The target is a SPOR domain-containing protein from a Gammaproteobacteria bacterium, possibly just one domain of it: MVGLPSGWVVRVGVFQIPENAKKRRSLLDENGFNVNLEETKLNGKTAIRVFLGPFSTEEEAERMKARAVMVTNDKAFVARYP

The starting binder is a nanobody of 119 residues: QVQLQESGGGLVQSGGSLRLSCAASRNLSSDSVVGWYRQAPGNQRELVASITSDGIEFYVDSVKGRFTISRDIAENTVYLQMNSLNPEDTAVYYCKGLDFRRGRVLEYWGKGTQVTVSS

Co-folded model of the target and the binder:
């Protein structure tokens, strides 16, 4: 896949244990989300960020956040991408 | 601690309307989400609509334009207005609340209310 466009994303977790990122992704995949992963750092150590989108508007991302939190039972955050 | 109580279900003819209510026994925090799920016999429970404490609404495609979720903060109540009902909307409808407090998530479910749409 070519690189993702800029836009708005819903961040749905950051995990230092890859299996936990995979579990989050699988849950969201099963619920019809298009899930993306990217490498990042948490406290100086490699981590995996799980996010949805990019979406073209902040409003669309906020709607997806409202859906995602009901699926994961966890907080999610709208952010600019990249 | 928080109890969710659904009401407003019943039997209605196709094309009709019902309004479901989900009353919370205590205020949910300003960092909360309430949603409606439904479960038809033999199916998994599925999300229908949700609303954040600041009023952002989500709907699944099958109910867009027909259902409206809203909340009355003063009454600690969330509503689901269901218009243009058809038999495939027949299900038990459940209210779910998520309340995020000081790094904790508190999950609440109501006991459900039956909606039956006859042809």
């Amino acid at each position: 896949m070519v690189g993702l466009p800029s836009g708005w994303v819903v961040r749905v977790g950051v995990f230092q244990i890859p299996e936990n990122a995979k579990k989050r992704r699988s849950l969201l995949d099963e619920n019809g989300f298009n899930v993306n992963l990217e490498e990042t750092k948490l406290n100086g150590k490699t981590a995996i960020r799980v996010f949805l989108g990019p979406f073209s508007t902040e409003e669309e991302a906020e709607r997806m956040k409202a859906r995602a939190v009901m699926v994961t039972n966890d907080k999610a955050f709208v952010a600019r991408y990249p | 601690q928080v109890q969710l109580q659904e009401s407003g279900g019943g039997l209605v003819q196709s094309g009709g309307s019902l309004r479901l209510s989900c009353a919370a026994s205590r205020n949910l925090s300003s960092d909360s989400v309430v949603g409606w799920y439904r479960q038809a016999p033999g199916n998994q429970r599925e999300l229908v609509a949700s609303i954040t404490s600041d009023g952002i609404e989500f709907y699944v495609d099958s109910v867009k334009g027909r259902f409206t979720i809203s909340r009355d903060i003063a009454e600690n109540t969330v509503y689901l207005q269901m218009n243009s009902l058809n038999p495939e909307d027949t299900a038990v409808y459940y209210c779910k609340g998520l309340d995020f407090r000081r790094g904790r998530v508190l999950e609440y479910w109501g006991k459900g209310t039956q909606v039956t749409v006859s042809s």

The target site has a helical part, where hydrophobic Ala66, Val69 and Met70 lie beside charged residues such as Glu62, Arg63 and Arg67, followed by a loop carrying Asn73, Asp74 and Lys75. The nanobody meets it with its three binding loops, CDR1 to CDR3, and part of its framework. Numbering runs sequentially along each chain and follows no antibody scheme.

Every structure and outcome here is computed, with nothing measured in a lab. Each mutant is built on and compared with the template, meaning the best design so far.

What is the expected effect of V105S on binding? The binder's Val105, in CDR3, only grazes the target's Asn73. The mutation is expected to diminish binding sharply, and the mutant cannot be placed reliably on the target. So slight a contact does not explain so large a loss, and the starting design remains the template.

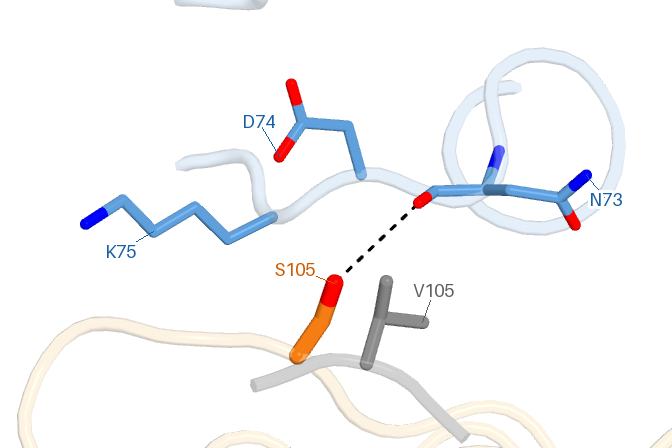
V105S beside target Asn73, Asp74 and Lys75, with the old side chain in gray, the new one in orange and target residues in blue. Each close-up shows one of several predicted models, with close polar atoms joined by dashes; a bond that most other predictions lack is treated as absent in the text.

Would G35L+K96H+E107M outcompete the template for the target? In CDR1, Gly35 brushes target Met70. In CDR3, Lys96 lies against Met70 and hydrogen-bonds to its backbone, while both Lys96 and Glu107 hydrogen-bond to target Asn73. No, it is predicted to lose by a wide margin, and it is dropped. No dependable complex emerges. Histidine may lack lysine's reach, methionine is a poor hydrogen-bond partner, and leucine may crowd the space around Gly35.

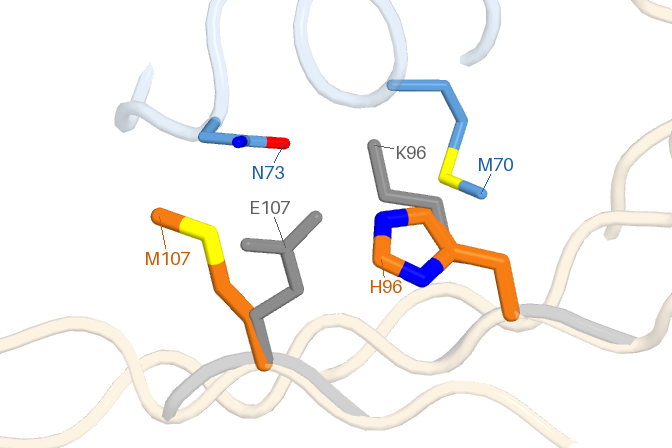
E107M and K96H laid onto the template's pose, near target Met70 and Asn73.

Is V105T likely to gain or lose affinity? It replaces the same CDR3 valine at the edge of target Asn73. It is predicted to lose a great deal, and valine stays. The mutant's position on the target is uncertain. Threonine nearly matches valine in shape, so added polarity might unsettle the loop in this template, though the contacts cannot show that.

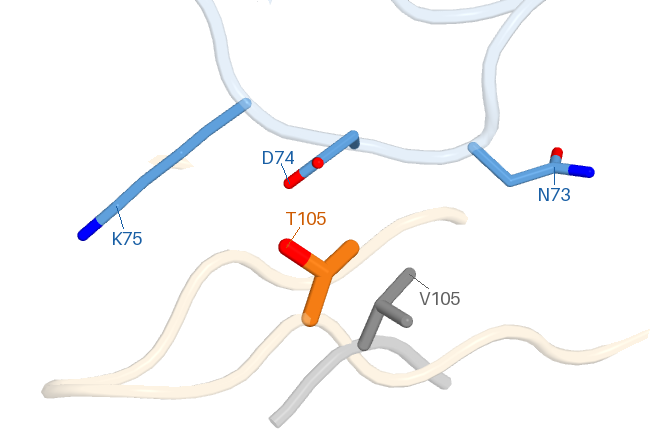
V105T beside target Asn73, Asp74 and Lys75.

If the binder carried D31W+E57D+K96Y, would its binding get stronger? Asp31 in CDR1 forms a salt bridge with target Lys75, Glu57 in CDR2 skims target Arg63, and Lys96 bonds to target Met70 and Asn73. No, modelled binding weakens greatly, and the template stands. No clear arrangement is found. Bulky rings replace two charged side chains that have polar partners, and either swap could be responsible.

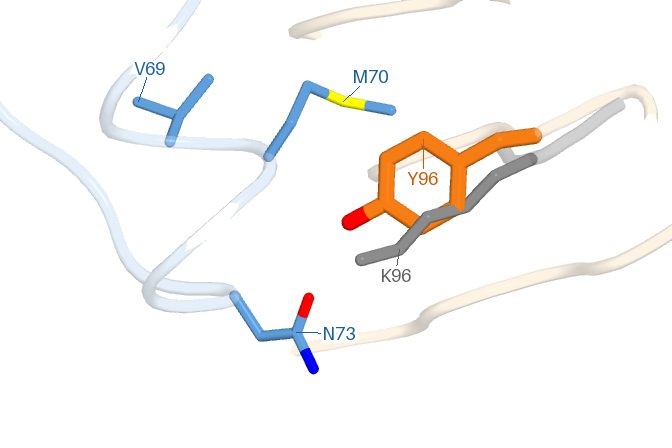
K96Y laid onto the template's pose, near target Val69, Met70 and Asn73.

What should F58V+F100L do to binding? Phe58 in CDR2 rests against target Met64 and Arg67, and Phe100 in CDR3 covers the target loop from Asn73 to Lys75. The pair is expected to diminish binding severely and is discarded. The mutant has no trustworthy placement. Both replacements remain hydrophobic, which suggests that the size or flatness of at least one ring matters.

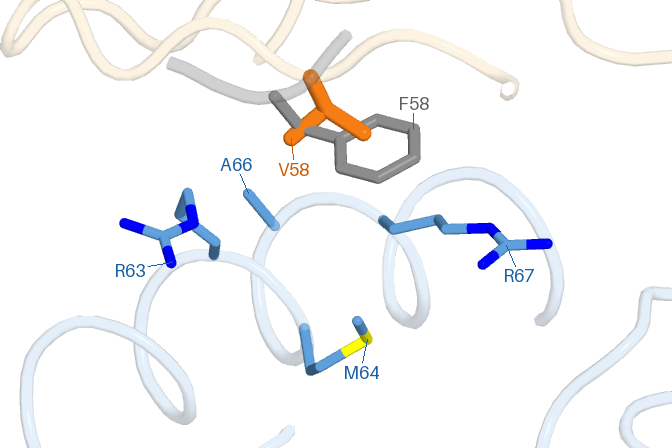
F58V with target Arg63, Met64, Ala66 and Arg67.

Would D31S+F100S beat the template to the target? The binder's Asp31 and Phe100 both reach target Lys75, one through charge and the other through packing. No, the prediction puts it far behind, so neither serine is kept. Its binding geometry is unresolved. Serine offers neither a negative charge nor a broad surface, probably leaving the target loop poorly held.

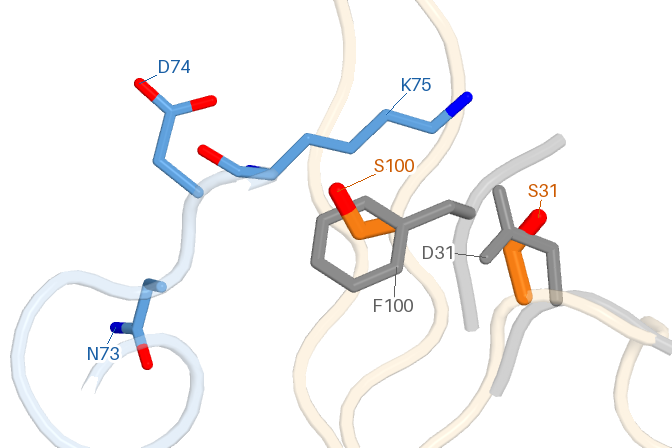
F100S and D31S laid onto the template's pose, by target Asn73, Asp74 and Lys75.

Does F100E stand to gain or lose affinity? Only the binder's ring over target Asn73, Asp74 and Lys75 changes. A large loss is predicted, and Phe100 stays. No convincing complex forms. A glutamate near Lys75 might seem attractive, but any attraction apparently fails to repay the lost packing, and Asp74 may repel it.

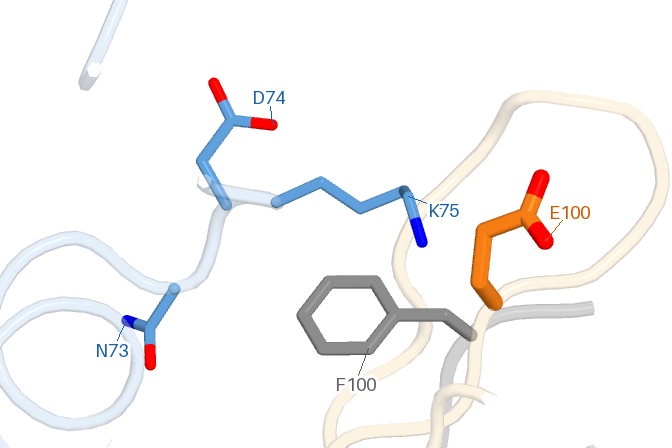
F100E facing target Asn73, Asp74 and Lys75.

With D31Y+V33I+F100Y, would binding strengthen? The binder's Asp31 pairs with target Lys75, Val33 in CDR1 sits against target Val69 and Met70, and Phe100 lies on the target loop. No, it is computed to weaken drastically, leaving the template unchanged. The mutant finds no definite position. Losing the salt bridge is one possible cause, but the extra methyl or hydroxyl of the two conservative swaps could also fit badly.

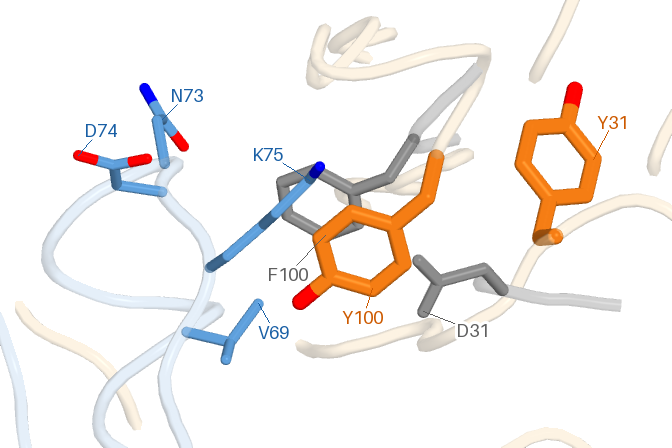
F100Y and D31Y with target Val69, Asn73, Asp74 and Lys75.

How is I56Y expected to affect binding? Ile56, in CDR2, leans on Glu62 and Arg63 of the target helix. The mutation is expected to enhance binding, and this mutant becomes the template. Tyr56 lies against target Glu59 and Glu62, and its longer ring with a polar tip may suit that charged surface better than isoleucine does. The gain comes even though binder Phe58 leaves target Met64 and binder Glu107 loses its hydrogen bond to Asn73.

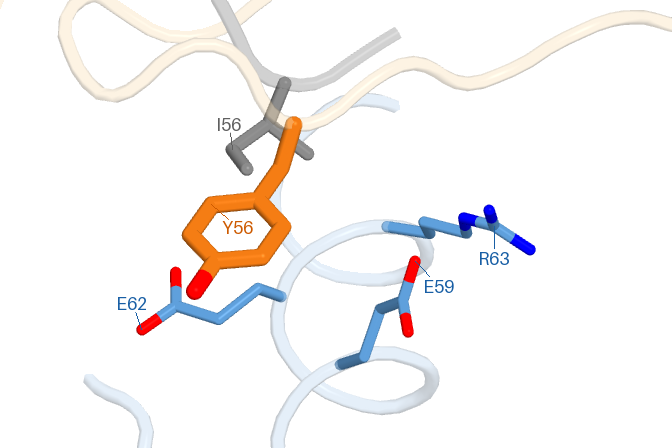
I56Y alongside target Glu59, Glu62 and Arg63.

Would L98M+F100Q outcompete this new template? Here Leu98 in CDR3 contacts target Val69, Met70 and Asn73, and Phe100 covers target Asp74 and Lys75. No, it is predicted to lose heavily and is set aside. There is no reliable complex to inspect. Glutamine is uncharged, so repulsion is an unlikely cause; the missing ring or the more flexible methionine is more plausible.

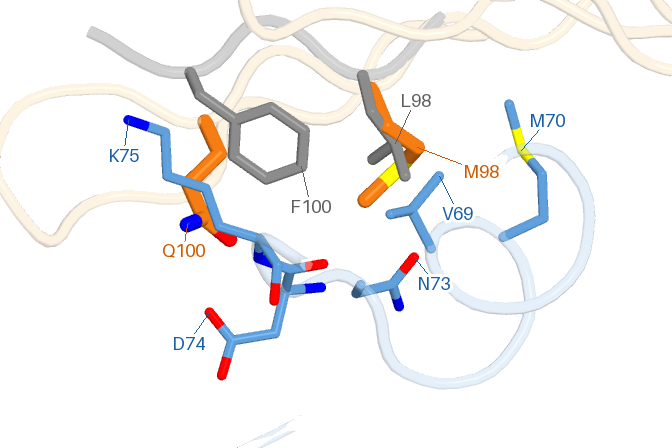
F100Q and L98M laid onto the template's pose, near target Val69, Met70, Asn73, Asp74 and Lys75.

Is V34Y+V105S likely to gain or lose affinity? Val34 in CDR1 has only glancing contact with target Met70, as Val105 does with target Asn73. It is predicted to gain, and both mutations enter the template. Ser105 now hydrogen-bonds to the backbone of Asn73, while Tyr34 still hardly meets Met70. V105S alone fares very badly in the starting design, so its effect seems to depend on context. Tyr34, Tyr56 or both may help position the binder so that serine can make this bond.

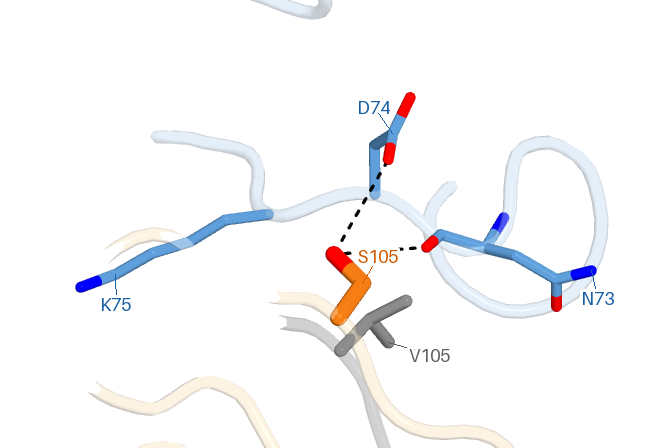
V105S next to target Asn73, Asp74 and Lys75.

If the binder carried V33P+L98V+R101L, would it bind more strongly? Its Val33 and Leu98 both touch target Val69 and Met70, Leu98 also reaches Asn73, and Arg101 in CDR3 has no lasting target contact. Yes, modelled binding gets stronger, and all three mutations carry forward. Pro33 keeps valine's partners, Val98 retains only Asn73, and Leu101 still has no steady partner. Elsewhere in the binder, Glu107 bonds to Asn73 again and rests against it, and Phe58 gains target Ala66, while Asp31 and Lys96 give up packing against Lys75 and Met70, respectively. Proline may stiffen CDR1, or valine may make room around Asn73, but no single mutation can be credited.

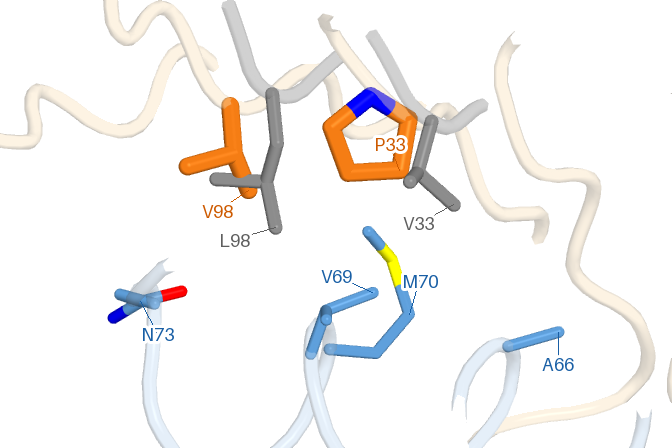
L98V and V33P with target Ala66, Val69, Met70 and Asn73.

What effect is expected from S50M+F100E? Ser50 in CDR2 hydrogen-bonds to the backbone of target Ala66 and touches Met70, while Phe100 lies over target Asp74 and Lys75. Binding is expected to fall steeply, so the template holds. Met50 contacts Ala66, Arg67 and Met70 without the hydrogen bond, and Glu100 only skims the target. Some packing is gained elsewhere, but the binder's Asp31 loses its salt bridge, Thr52 leaves Ala66 and Tyr56 leaves Glu62. The interface seems to shift, and F100E, already damaging alone, could account for much of the loss.

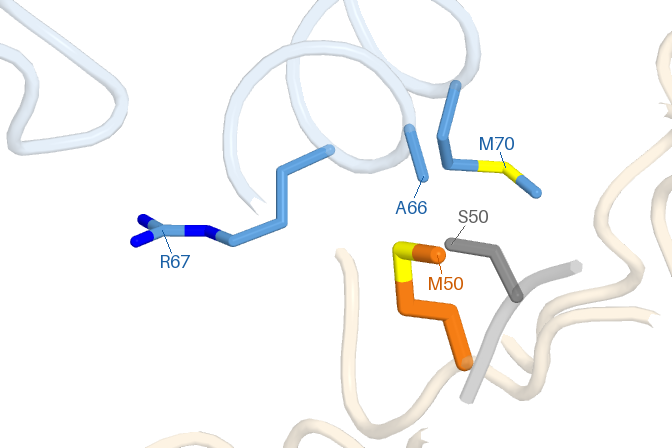
S50M with target Ala66, Arg67 and Met70.

Could G35L+F58Y+F100S outcompete the template? The binder's Gly35 just reaches target Met70, Phe58 rests on target Ala66 and Arg67, and Phe100 covers target Asp74 and Lys75. No, it is predicted to trail far behind and is not kept. Its placement is unreliable. Losing the ring at position 100 may be enough to explain this, so the mutant says little about Leu35 or Tyr58 individually.

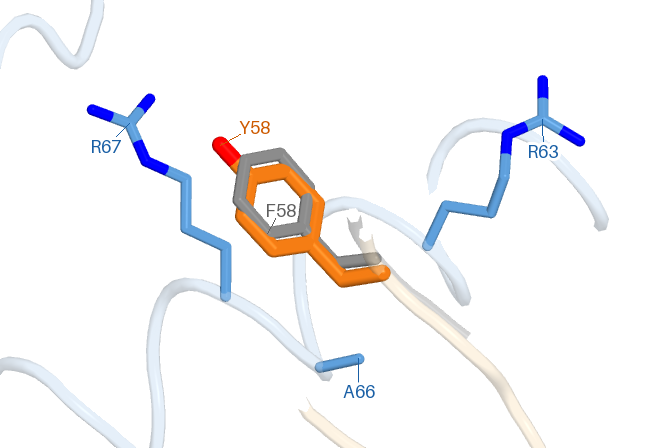
F58Y laid onto the template's pose, near target Arg63, Ala66 and Arg67.

Would Y34M be likely to gain or lose affinity? The binder's Tyr34 makes only faint contact with target Met70. It is predicted to lose affinity, so tyrosine stays. Met34 is just as marginal at the interface, yet the salt bridge from binder Asp31 to target Lys75 disappears. This suggests that position 34 acts indirectly, perhaps by shaping CDR1.

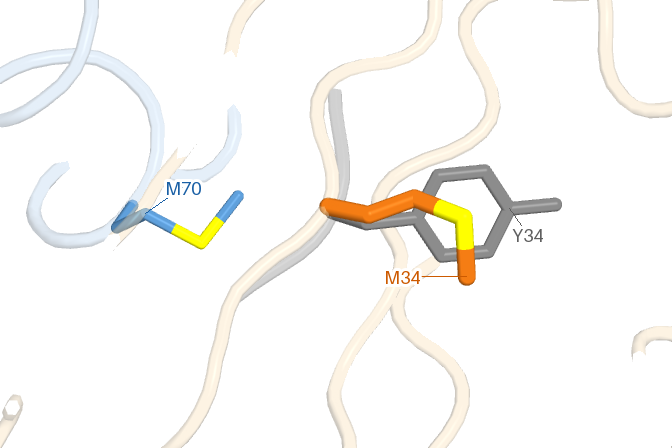
Y34M near target Met70.

Would binding get stronger with F58L+F100Y? The binder's Phe58 meets target Ala66 and Arg67, and its Phe100 meets Asp74 and Lys75. No, computed binding becomes much weaker, and both phenylalanines remain. No well-defined complex results. Tyrosine preserves the ring at 100, so its hydroxyl may be unwelcome, leucine may be a poor substitute at 58, or both.

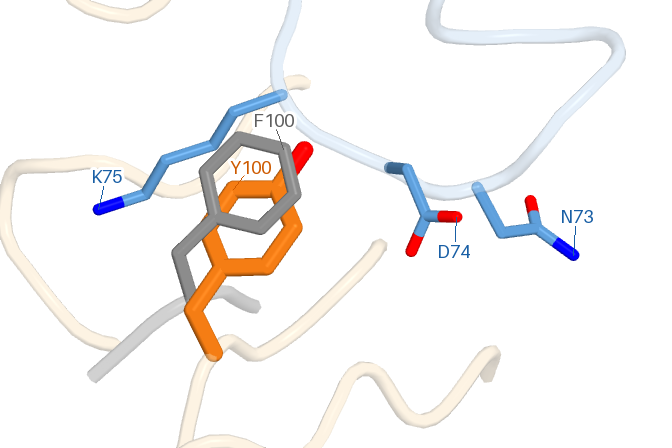
F100Y facing target Asn73, Asp74 and Lys75.

What is Y56L+F58T+S105T expected to do? The binder's Tyr56 lies along target Glu59 and Glu62, Phe58 along target Ala66 and Arg67, and Ser105 bonds to the backbone of target Asn73. It is expected to diminish binding greatly and is rejected. The mutant cannot be positioned with any certainty. Removing both rings probably costs coverage of the helix, and threonine's methyl may hinder the backbone bond, though these effects cannot be separated.

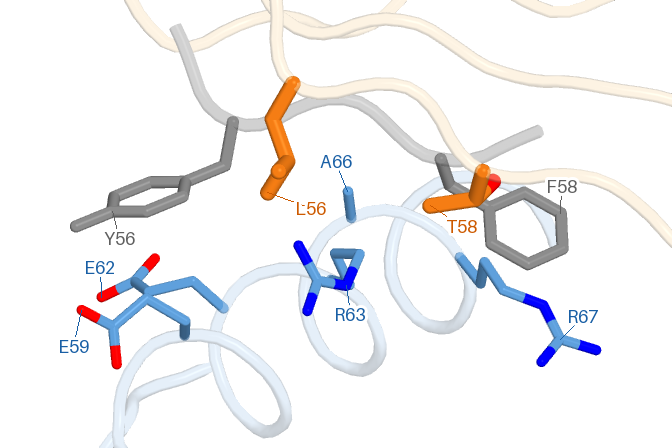
F58T and Y56L with target Glu59, Glu62, Arg63, Ala66 and Arg67.

The best design overall carries V33P+V34Y+I56Y+L98V+R101L+V105S. It is predicted to bind far better than the starting nanobody, and its interface is modelled with confidence.

Its sequence is: QVQLQESGGGLVQSGGSLRLSCAASRNLSSDSPYGWYRQAPGNQRELVASITSDGYEFYVDSVKGRFTISRDIAENTVYLQMNSLNPEDTAVYYCKGVDFLRGRSLEYWGKGTQVTVSS

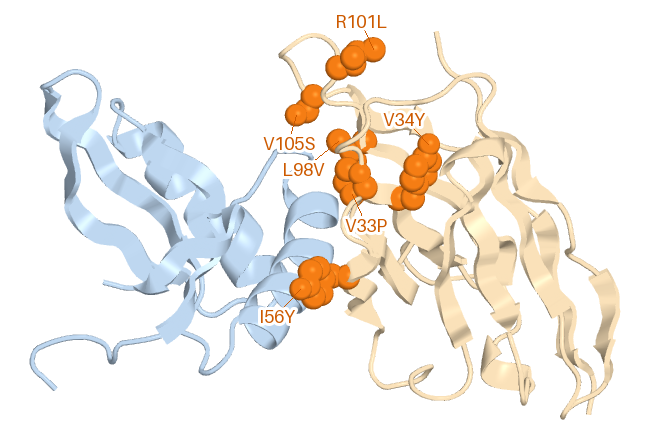
The whole final complex, with the target in pale blue, the binder in pale orange and side chains that differ from the start as orange spheres.

The predictions favor a binder that covers the target helix with rings and compact side chains while hydrogen-bonding to its backbone. Tyrosine at binder position 56, the only gain traced to a single mutation, lies against target Glu59 and Glu62, and Phe58 covers target Ala66 and Arg67. The binder's Pro33, Tyr37, Leu47 and Ser50 surround target Met70, with Thr52 against Ala66. Hydrogen-bond donors secure this patch: Tyr37 and Lys96 to the Met70 backbone, and Ser50 to that of Ala66. Positions 37, 47 and 52 are never varied, so their roles rest on the modelled structure alone, as does a possible repulsion between binder Asp54 and target Glu62.

At the target loop, the predictions favor phenylalanine at binder position 100 over Asp74 and Lys75, an acidic Asp31 paired with Lys75, and polar Lys96, Ser105 and Glu107 bonding to Asn73, with Val98 alongside. Ser105 is favored only in designs that also carry Tyr56 and Tyr34, and tyrosine is preferred to methionine at 34 despite scant target contact. The predictions argue against replacing Phe100, Phe58, Asp31 or Lys96: every mutant that does so fares far worse, although only Phe100 is tested on its own.